# Mutating a minibinder against a Mesorhizobium GGDEF protein

The target is a GGDEF domain-containing protein from an unclassified Mesorhizobium.

Target sequence, possibly a single domain of the protein: MNRRALNSLYGERVFGPFMSVAMFDLDHFKRTNDIYGHPVGDRVLCRFAAVIKKYDRVGVDAFRLGGEEFALVMSRMTEDKAYDLASRIGVAFGTEVVPTPRGPLRSSVSGGIGFGKEDGSSLDEVLAEADRALYAAKNAGRNRVLVLDGKADGPALRSA

Starting design, a 65-residue minibinder: SKTKRTQRRYEAGLRIFVEEGDPEAAADLRRYERLKAAGDEAGLRAFVKELVRKLDRANDEADAQ

Here is the predicted structure of the unmutated complex.
């Protein structure tokens, strides 16, 4: 599903404590295209799409937001389980190997999670929190899923 | 207290799902409200733990499919 589908399904939804969004971004995707060409880059994207789709089920909806960015909306799930699920996706993708004419290619993905609040959150607020956590994951060395620990302006970070 | 904050978080989550028409959340919320009205703090703590275990179990089972 794409960005339009995400907004259609969740754009007016209230995100409470049992709901969250993970955002994923493929690590070094421009470098992959530059070194191996777009056909290999497309195969890397397809491999991640296939990995994340394995987790698509009742209460877990996967979306491709653009280029190398994906989202996972998790419903009826505690924060610890949402973190575990997003971390397992990252680990599963990290073990994927894409055959290329230049040899096997292994890639990784970074992720960040935003959580619905007691007072309710909009999709945009949860996405903004997820995006901030994703940015922190990239800055911490990539190939990880992070959450922001408790406060919007607090720098506390957690990893799996 | 952390216990009361946790209870408020799960109540808020249930109310949102009730507004969406979820009959299981409605039953859970009615049980929560009965315990709260009775002043049964030990029962509320036990019920919230039961809800967490139920959610985690359902997700573990769904992920195993």
């Amino acid at each position: 599903m794409n960005r339009r589908a995400l907004n259609s399904l969740y754009g007016e939804r209230v995100f409470g404590p049992f709901m969250s969004v993970a955002m994923f971004d493929l690590d070094h995707f421009k470098r992959t295209n530059d070194i191996y060409g777009h056909p290999v880059g497309d195969r890397v994207l397809c491999r991640f799409a296939a990995v994340i789709k394995k987790y698509d089920r009742v209460g877990v909806d996967a979306f491709r937001l653009g280029g190398e960015e994906f989202a996972l909306v998790m419903s009826r799930m505690t924060e610890d389980k949402a973190y575990d699920l997003a971390s397992r996706i990252g680990v599963a993708f990290g073990t994927e190997v894409v055959p290329t004419p230049r040899g096997p290619l292994r890639s990784s993905v970074s992720g960040g999670i935003g959580f619905g609040k007691e007072d309710g959150s909009s999709l945009d607020e949860v996405l903004a929190e997820a995006d901030r956590a994703l940015y922190a994951a990239k800055n911490a060395g990539r190939n990880r899923v992070l959450v922001l620990d408790g406060k919007a302006d607090g720098p506390a970070l957690r990893s799996a | 207290s952390k216990t009361k904050r946790t209870q408020r978080r799960y109540e808020a989550g249930l109310r949102i799902f009730v507004e969406e028409g979820d009959p299981e959340a409605a039953a859970d919320l009615r049980r929560y409200e009965r315990l709260k009205a009775a002043g049964d703090e030990a029962g509320l703590r036990a019920f919230v733990k039961e809800l967490v275990r139920k959610l985690d179990r359902a997700n573990d089972e769904a992920d195993a499919q």

All the structures and binding outcomes here are computed, and none has been measured.

Trial 1. Leu55Val changes a residue in the binder's third helix that rests against the target's Phe18 and Arg76. Predicted affinity is badly compromised relative to the starting design, which stays the incumbent. The variant has no reliable placement on the target. Valine is shorter, branches closer to the backbone and is less comfortable in a helix, so it probably cannot fill the space that leucine does.

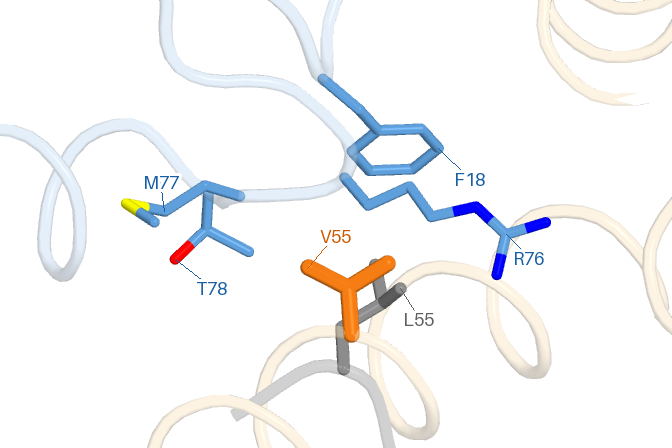
Leu55Val beside target Phe18, Arg76, Met77 and Thr78, with the old side chain in gray, the new one in orange and target residues in blue. Each close-up shows one of several predicted models, with close polar atoms joined by dashes; the discussion ignores those that don't recur across predictions.

Trial 2. Ala62Pro sits farther along the third helix, where alanine lies against the target's Arg57. The short version: likely much worse binding, so alanine stays. The prediction settles on no convincing complex. Proline lacks the backbone hydrogen that helical bonding needs, and it may distort the stretch that also carries the binder's Asn59 and Asp63.

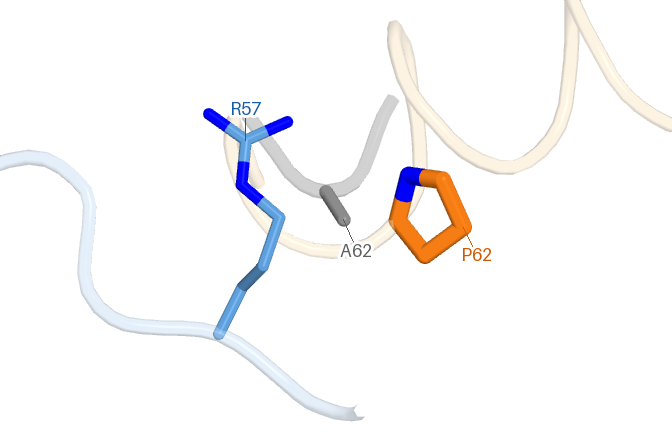
Ala62Pro next to target Arg57.

Trial 3. Phe17Ile replaces a first-helix ring that touches the target's Phe18, Met19 and Arg76. Here's the takeaway: predicted binding holds steady, and the incumbent is unchanged. Isoleucine keeps only the contact with Arg76. That suggests nonpolar bulk against this arginine may be the most useful part of the job.

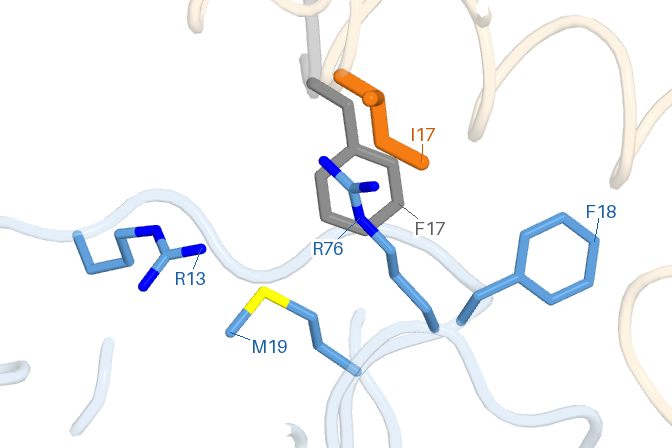
Phe17Ile among target Arg13, Phe18, Met19 and Arg76.

Trial 4. Asp56Thr alters a third-helix residue that hydrogen bonds to the target's Thr78 and leans on its Lys81. Modelled binding comes out far weaker than for the incumbent, and the mutation is dropped. No trustworthy bound structure emerges. Threonine can form hydrogen bonds too, but it may lack the reach, and it gives up a negative charge beside the lysine.

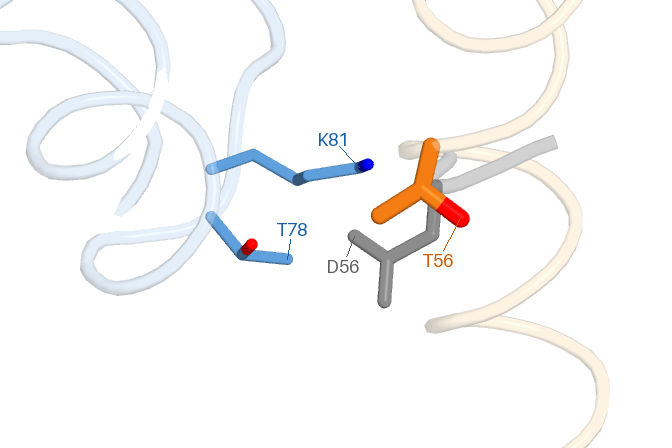
Asp56Thr with target Thr78 and Lys81.

Trial 5. Arg5Tyr lies near the start of the first helix, where arginine only grazes the target's Glu118. According to the prediction, it makes the binder no better or worse at holding the target, and it is not kept. Tyrosine brushes the target's Glu79 instead, while binder Ile16 loses touch with target Val14. Position 5 seems too peripheral to matter much.

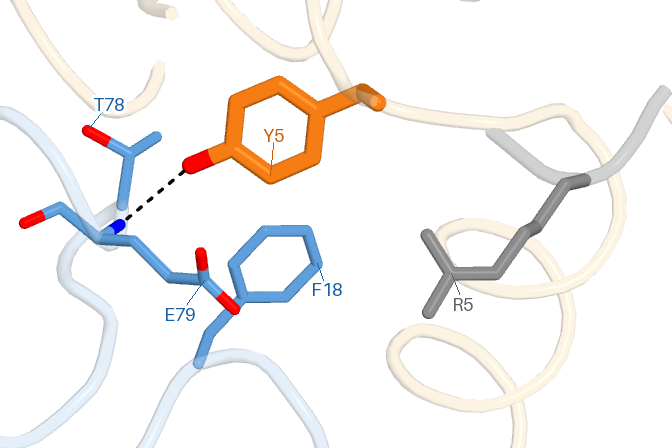
Arg5Tyr near target Phe18, Thr78 and Glu79, with the old binder laid onto the new pose.

Trial 6. Ile16Gln puts a polar side chain in the first helix, where isoleucine nestles against the target's Val14. The binder likely ranks above the incumbent, and this variant takes its place. Glutamine hydrogen bonds to the backbone of target Val14 and Gly16. Elsewhere, binder Glu20 gains a salt bridge to target Arg76, and binder Leu55 reaches target Thr78. Loops often leave backbone groups free for bonding, and an amide can use them as a hydrocarbon cannot, which plausibly explains the gain.

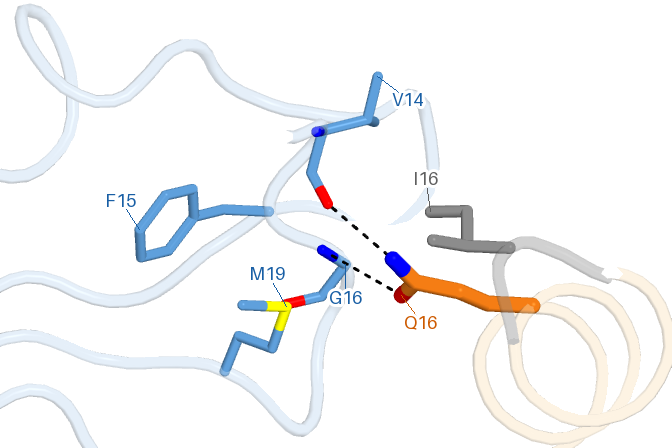
Ile16Gln alongside target Val14, Phe15, Gly16 and Met19.

Trial 7. Asp56Glu lengthens the acid that bonds to the target's Thr78 and touches its Lys81. Predicted affinity is compromised, so aspartate stays. Glutamate preserves both interactions, and binder Asn59 picks up a contact with Lys81, but the longer side chain brings its charge close to the target's Asp80. Repulsion is a likely cause. Together with the threonine result, this suggests that position 56 needs both aspartate's charge and its length.

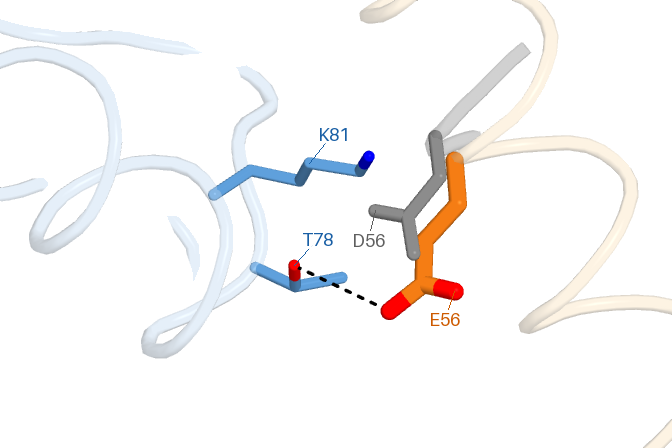
Asp56Glu with target Thr78 and Lys81.

Trial 8. Arg9Asp, Tyr10Leu, Leu14Asn and Asn59Ser arrive together. In the first helix, Arg9 forms a salt bridge with the target's Glu79 and lies against its Pro17 and Glu118, while Tyr10 meets target Phe18 and Leu14 skims it. In the third, Asn59 hydrogen bonds to the target's Arg57 and the backbone of its Arg76, and touches its Met77. The short version: likely much worse binding, and all are discarded. The variant finds no dependable pose. Reversing a charge beside target glutamates is a reasonable suspect, as is shortening Asn59, but the trial cannot separate the causes.

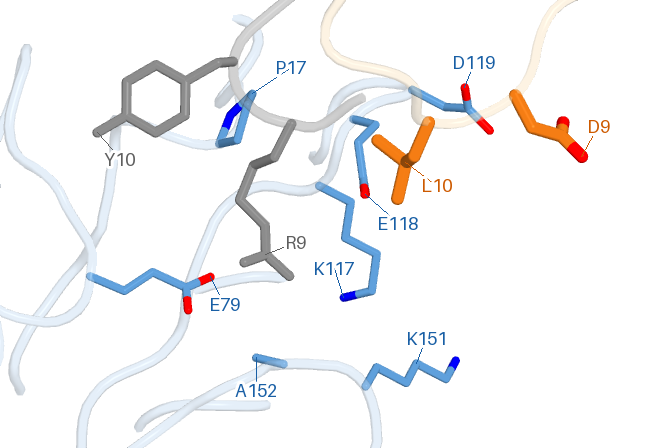
Arg9Asp and Tyr10Leu near target Pro17, Glu79 and Glu118, with the variant laid onto the earlier design's pose.

Trial 9. Arg9Lys, Gly13Ile, Leu14Val and Phe17Glu all fall in the first helix. Arg9 pairs with the target's Glu79, Gly13 sits lightly by its Pro17 and Phe18, Leu14 grazes that same phenylalanine, and Phe17 contacts both it and target Arg76. The takeaway: predicted binding deteriorates sharply, and the incumbent stands. The complex is too uncertain to read contacts from. New bulk at position 13 or a charge in place of the ring at 17 could be responsible, though neither is isolated here.

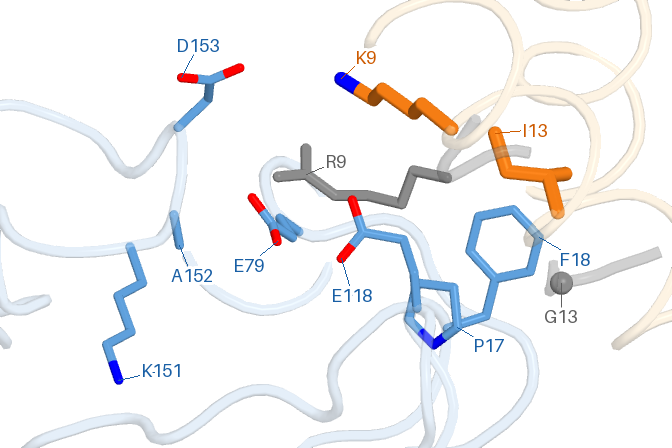
Arg9Lys and Gly13Ile near target Pro17, Phe18, Glu79 and Glu118, with the variant laid onto the earlier design's pose.

Trial 10. Arg5Met, Leu14Tyr, Phe17Ser and Ala62Ser span the first and third helices. Arg5 has no consistent partner in the incumbent, Leu14 brushes the target's Phe18, Phe17 rests on its Phe18 and Arg76, and Ala62 meets its Arg57. Computed binding comes out far weaker than for the incumbent, so none is retained. No credible docking arrangement appears. Shrinking Phe17 to serine removes much nonpolar surface, but any of the other mutations may share the blame.

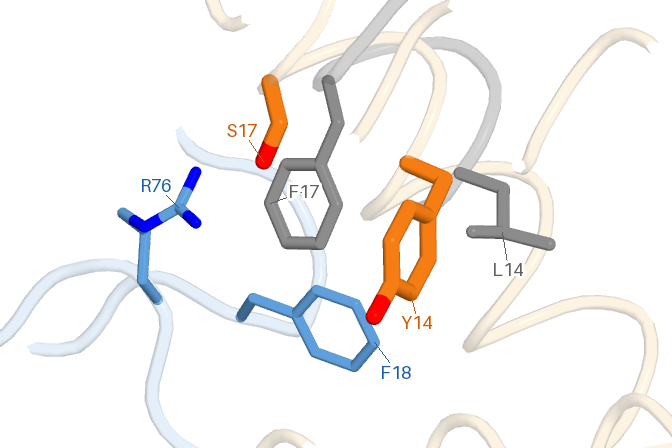
Phe17Ser and Leu14Tyr by target Phe18 and Arg76.

Trial 11. Arg8Leu removes a first-helix charge that makes only glancing contact with the target's Glu118. According to the prediction, the binder holds the target about as well as before, and arginine stays. Leucine is just as loosely engaged with Glu118, which fits a position on the rim of the interface.

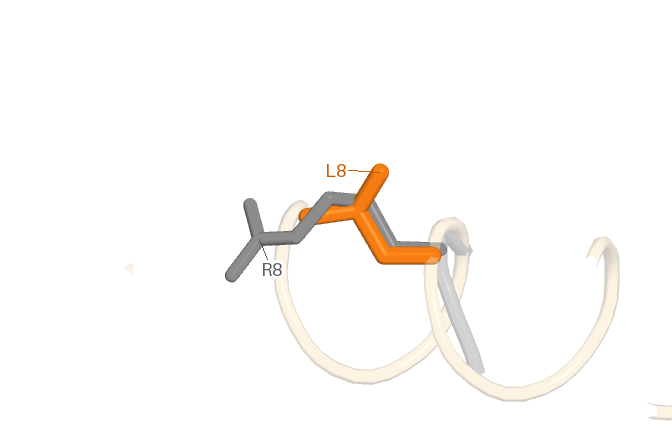
Arg8Leu, with no target residue close enough to be drawn.

Trial 12. Asp60Gly removes the third-helix side chain that forms a salt bridge with the target's Lys81. The binder likely ranks far below the incumbent, and the mutation is set aside. Its position on the target becomes uncertain. Glycine both erases the charge pair and tends to loosen helices, and either effect could contribute.

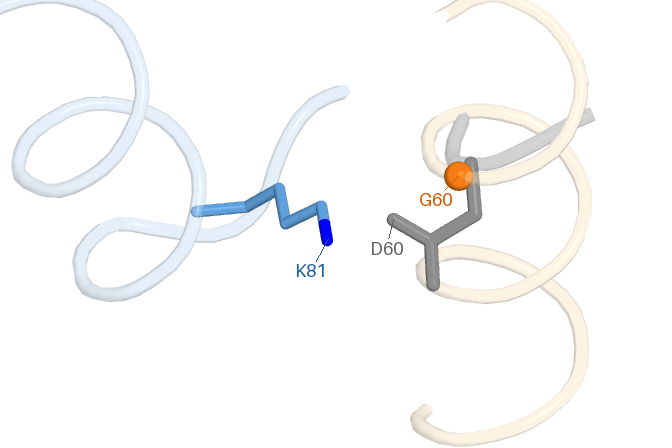
Asp60Gly opposite target Lys81.

Trial 13. Gly13Leu adds a side chain where the first helix passes the target's Pro17 and Phe18 with little contact. Predicted affinity is severely compromised, and glycine stays. Leucine does reach target Phe18, and binder Arg8 gains a salt bridge to target Glu118. However, binder Ala12 loses its contact with Glu118, and binder Gln16 loses its backbone bonds to target Val14 and Gly16. The added bulk probably props the helix away from the loop, a reading that also fits the earlier variant containing Gly13Ile.

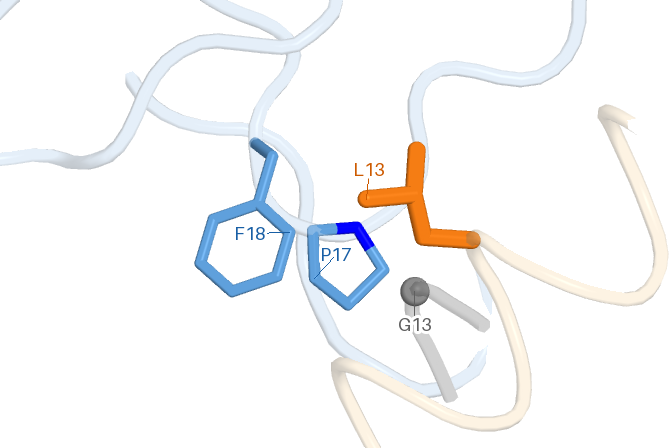
Gly13Leu facing target Pro17 and Phe18.

Trial 14. Phe17Tyr adds a hydroxyl to the binder ring that lies against the target's Phe18 and Arg76. The short version: likely worse binding, so the incumbent remains. Tyrosine keeps these contacts and adds a hydrogen bond to the Arg76 backbone, while binder Leu55 gains target Met77. The contacts do not explain the decline.

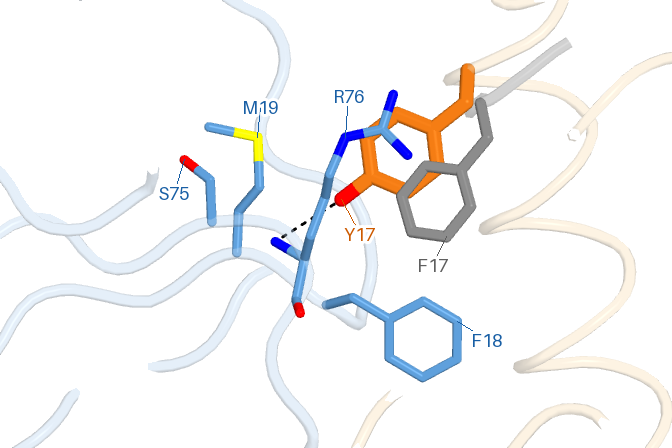
Phe17Tyr among target Phe18, Met19, Ser75 and Arg76.

Trial 15. Tyr10Leu, this time alone, swaps out a first-helix ring that leans on the target's Phe18. Here's the takeaway: predicted binding improves, and the variant becomes the incumbent, carrying Gln16 with it. Leucine still contacts Phe18. Binder Arg8 gains a salt bridge to target Glu118 and binder Asp22 settles against target Arg76, although binder Leu55 loses target Thr78. A wholly nonpolar, helix-friendly side chain may seat the helix better. The result also suggests that the other mutations drove the loss in trial 8.

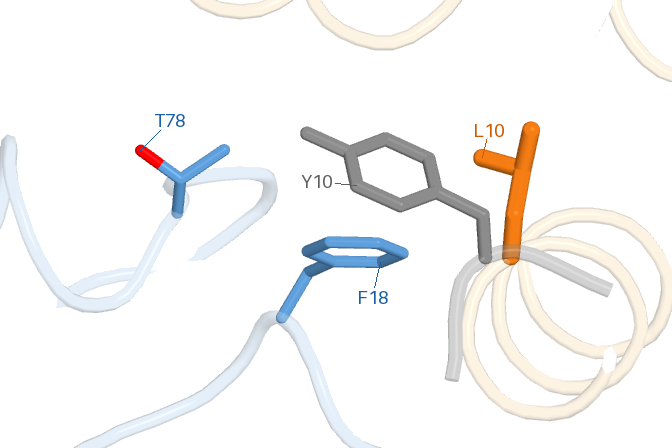
Tyr10Leu near target Phe18 and Thr78.

Trial 16. Phe17Tyr returns in the new incumbent, where phenylalanine still touches the target's Phe18 and Arg76. Modelled binding comes out weaker than for the incumbent, and phenylalanine stays. Tyrosine now contacts only Arg76, and the binder's Glu20 and Asp22 lose, respectively, a salt bridge and close packing with that arginine. Since isoleucine is tolerated and tyrosine loses in both backgrounds, the site may dislike the extra length or polarity of the hydroxyl.

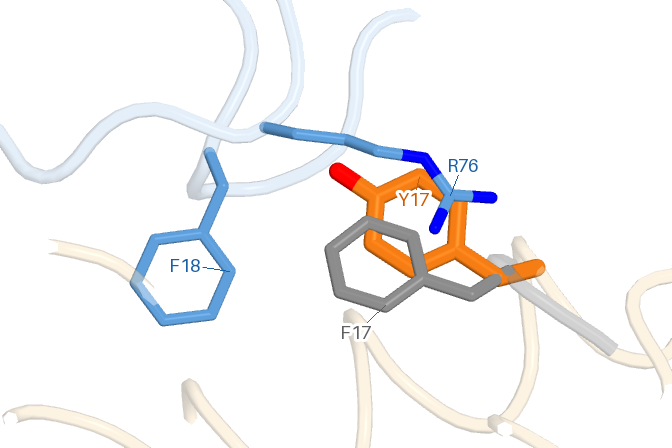
Phe17Tyr with target Phe18 and Arg76.

Trial 17. Asp60Glu extends the binder acid that pairs with the target's Lys81. According to the prediction, it makes the binder no better or worse at holding the target, and it is not carried forward. Glutamate keeps the salt bridge and also lies along the lysine. Unlike position 56, this spot seems to accept either length of acid, perhaps because its partner is long and flexible.

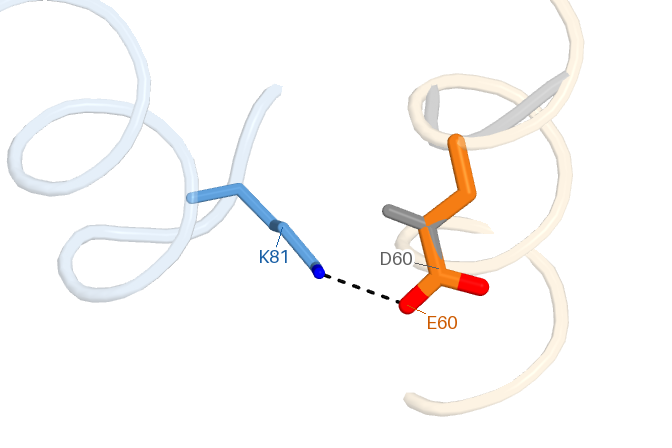
Asp60Glu opposite target Lys81.

Trial 18. Leu10Trp, Ala12Val, Val52His and Ala62Leu each enlarge a side chain. In the first helix, Leu10 touches the target's Phe18, and Ala12 its Pro17 and Glu118. In the third, Val52 hardly reaches target Thr78, and Ala62 meets target Arg57. The binder likely ranks above the incumbent, and the whole set is adopted. Trp10 stays on Phe18, Val12 keeps only Pro17, His52 presses against Thr78, and Leu62 covers both Arg57 and target Val58. Binder Leu55 also gains target Met77, while binder Arg8 loses its salt bridge and Gln16 its bond to target Gly16. Fuller packing may outweigh these losses, but no single mutation can take the credit.

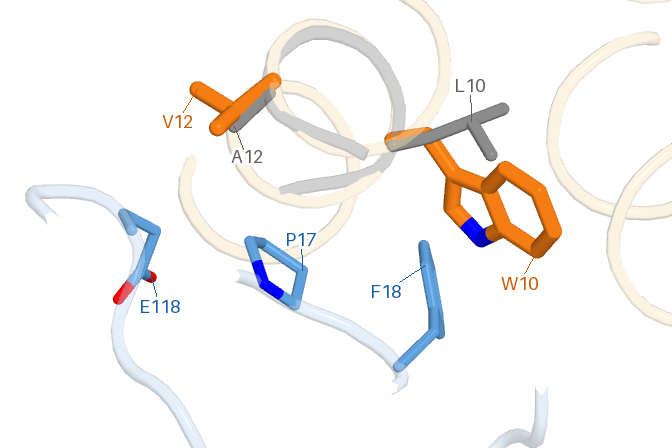
Ala12Val and Leu10Trp by target Pro17, Phe18 and Glu118.

Trial 19. Phe17Leu, Glu20Asn, Asp60Asn and Leu62Ile change both binding helices. Phe17 lies against the target's Phe18 and Arg76, Glu20 forms salt bridges with its Arg13 and Arg76, Asp60 pairs with its Lys81, and Leu62 covers its Arg57 and Val58. Predicted affinity is heavily compromised, and the incumbent stays. No bound arrangement is predicted with any assurance. Neutralizing acids that face positive target residues is a plausible cause, although the hydrophobic swaps cannot be cleared.

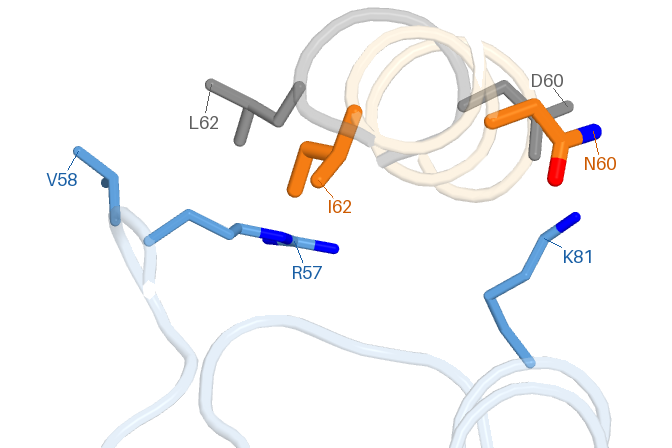
Leu62Ile and Asp60Asn near target Arg57, Val58 and Lys81, with the variant laid onto the earlier design's pose.

The best design is the one from trial 18, which differs from the start by Tyr10Trp, Ala12Val, Ile16Gln, Val52His and Ala62Leu. It is predicted to bind far better than the starting design, and its interface is modelled with confidence.

Final sequence: SKTKRTQRRWEVGLRQFVEEGDPEAAADLRRYERLKAAGDEAGLRAFVKELHRKLDRANDELDAQ

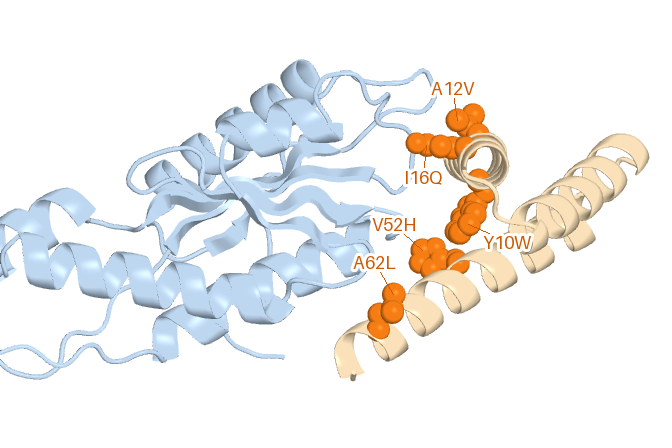
The final complex, with the target in pale blue, the binder in pale orange and the side chains that differ from the start as orange spheres.

Against this target, the predictions favor a nonpolar center around its Phe18 and Arg76. That means leucine at binder position 55, phenylalanine or isoleucine at 17, and a hydrophobic residue at 10, either leucine or, with its companion mutations, tryptophan. Glycine at 13 appears to let the first helix approach closely, and glutamine at 16 bonds to the target's loop backbone. Val12, His52 and Leu62 are supported only as part of a group.

Around that center, the predictions favor matched charges: aspartate at binder position 56 and either acid at 60, beside the target's Thr78 and Lys81. The final model also pairs binder Glu20 with target Arg13 and Arg76, Asp22 with Arg76, Asp63 with Arg57, and Arg9 with Glu79, while binder Asn59 bonds to target Arg57 and the Arg76 backbone. None of these is tested alone. Binder positions 5 and 8 look permissive. The changes to avoid, by these predictions, are bulk at 13, tyrosine at 17, valine at 55, threonine or glutamate at 56, glycine at 60 and proline at 62.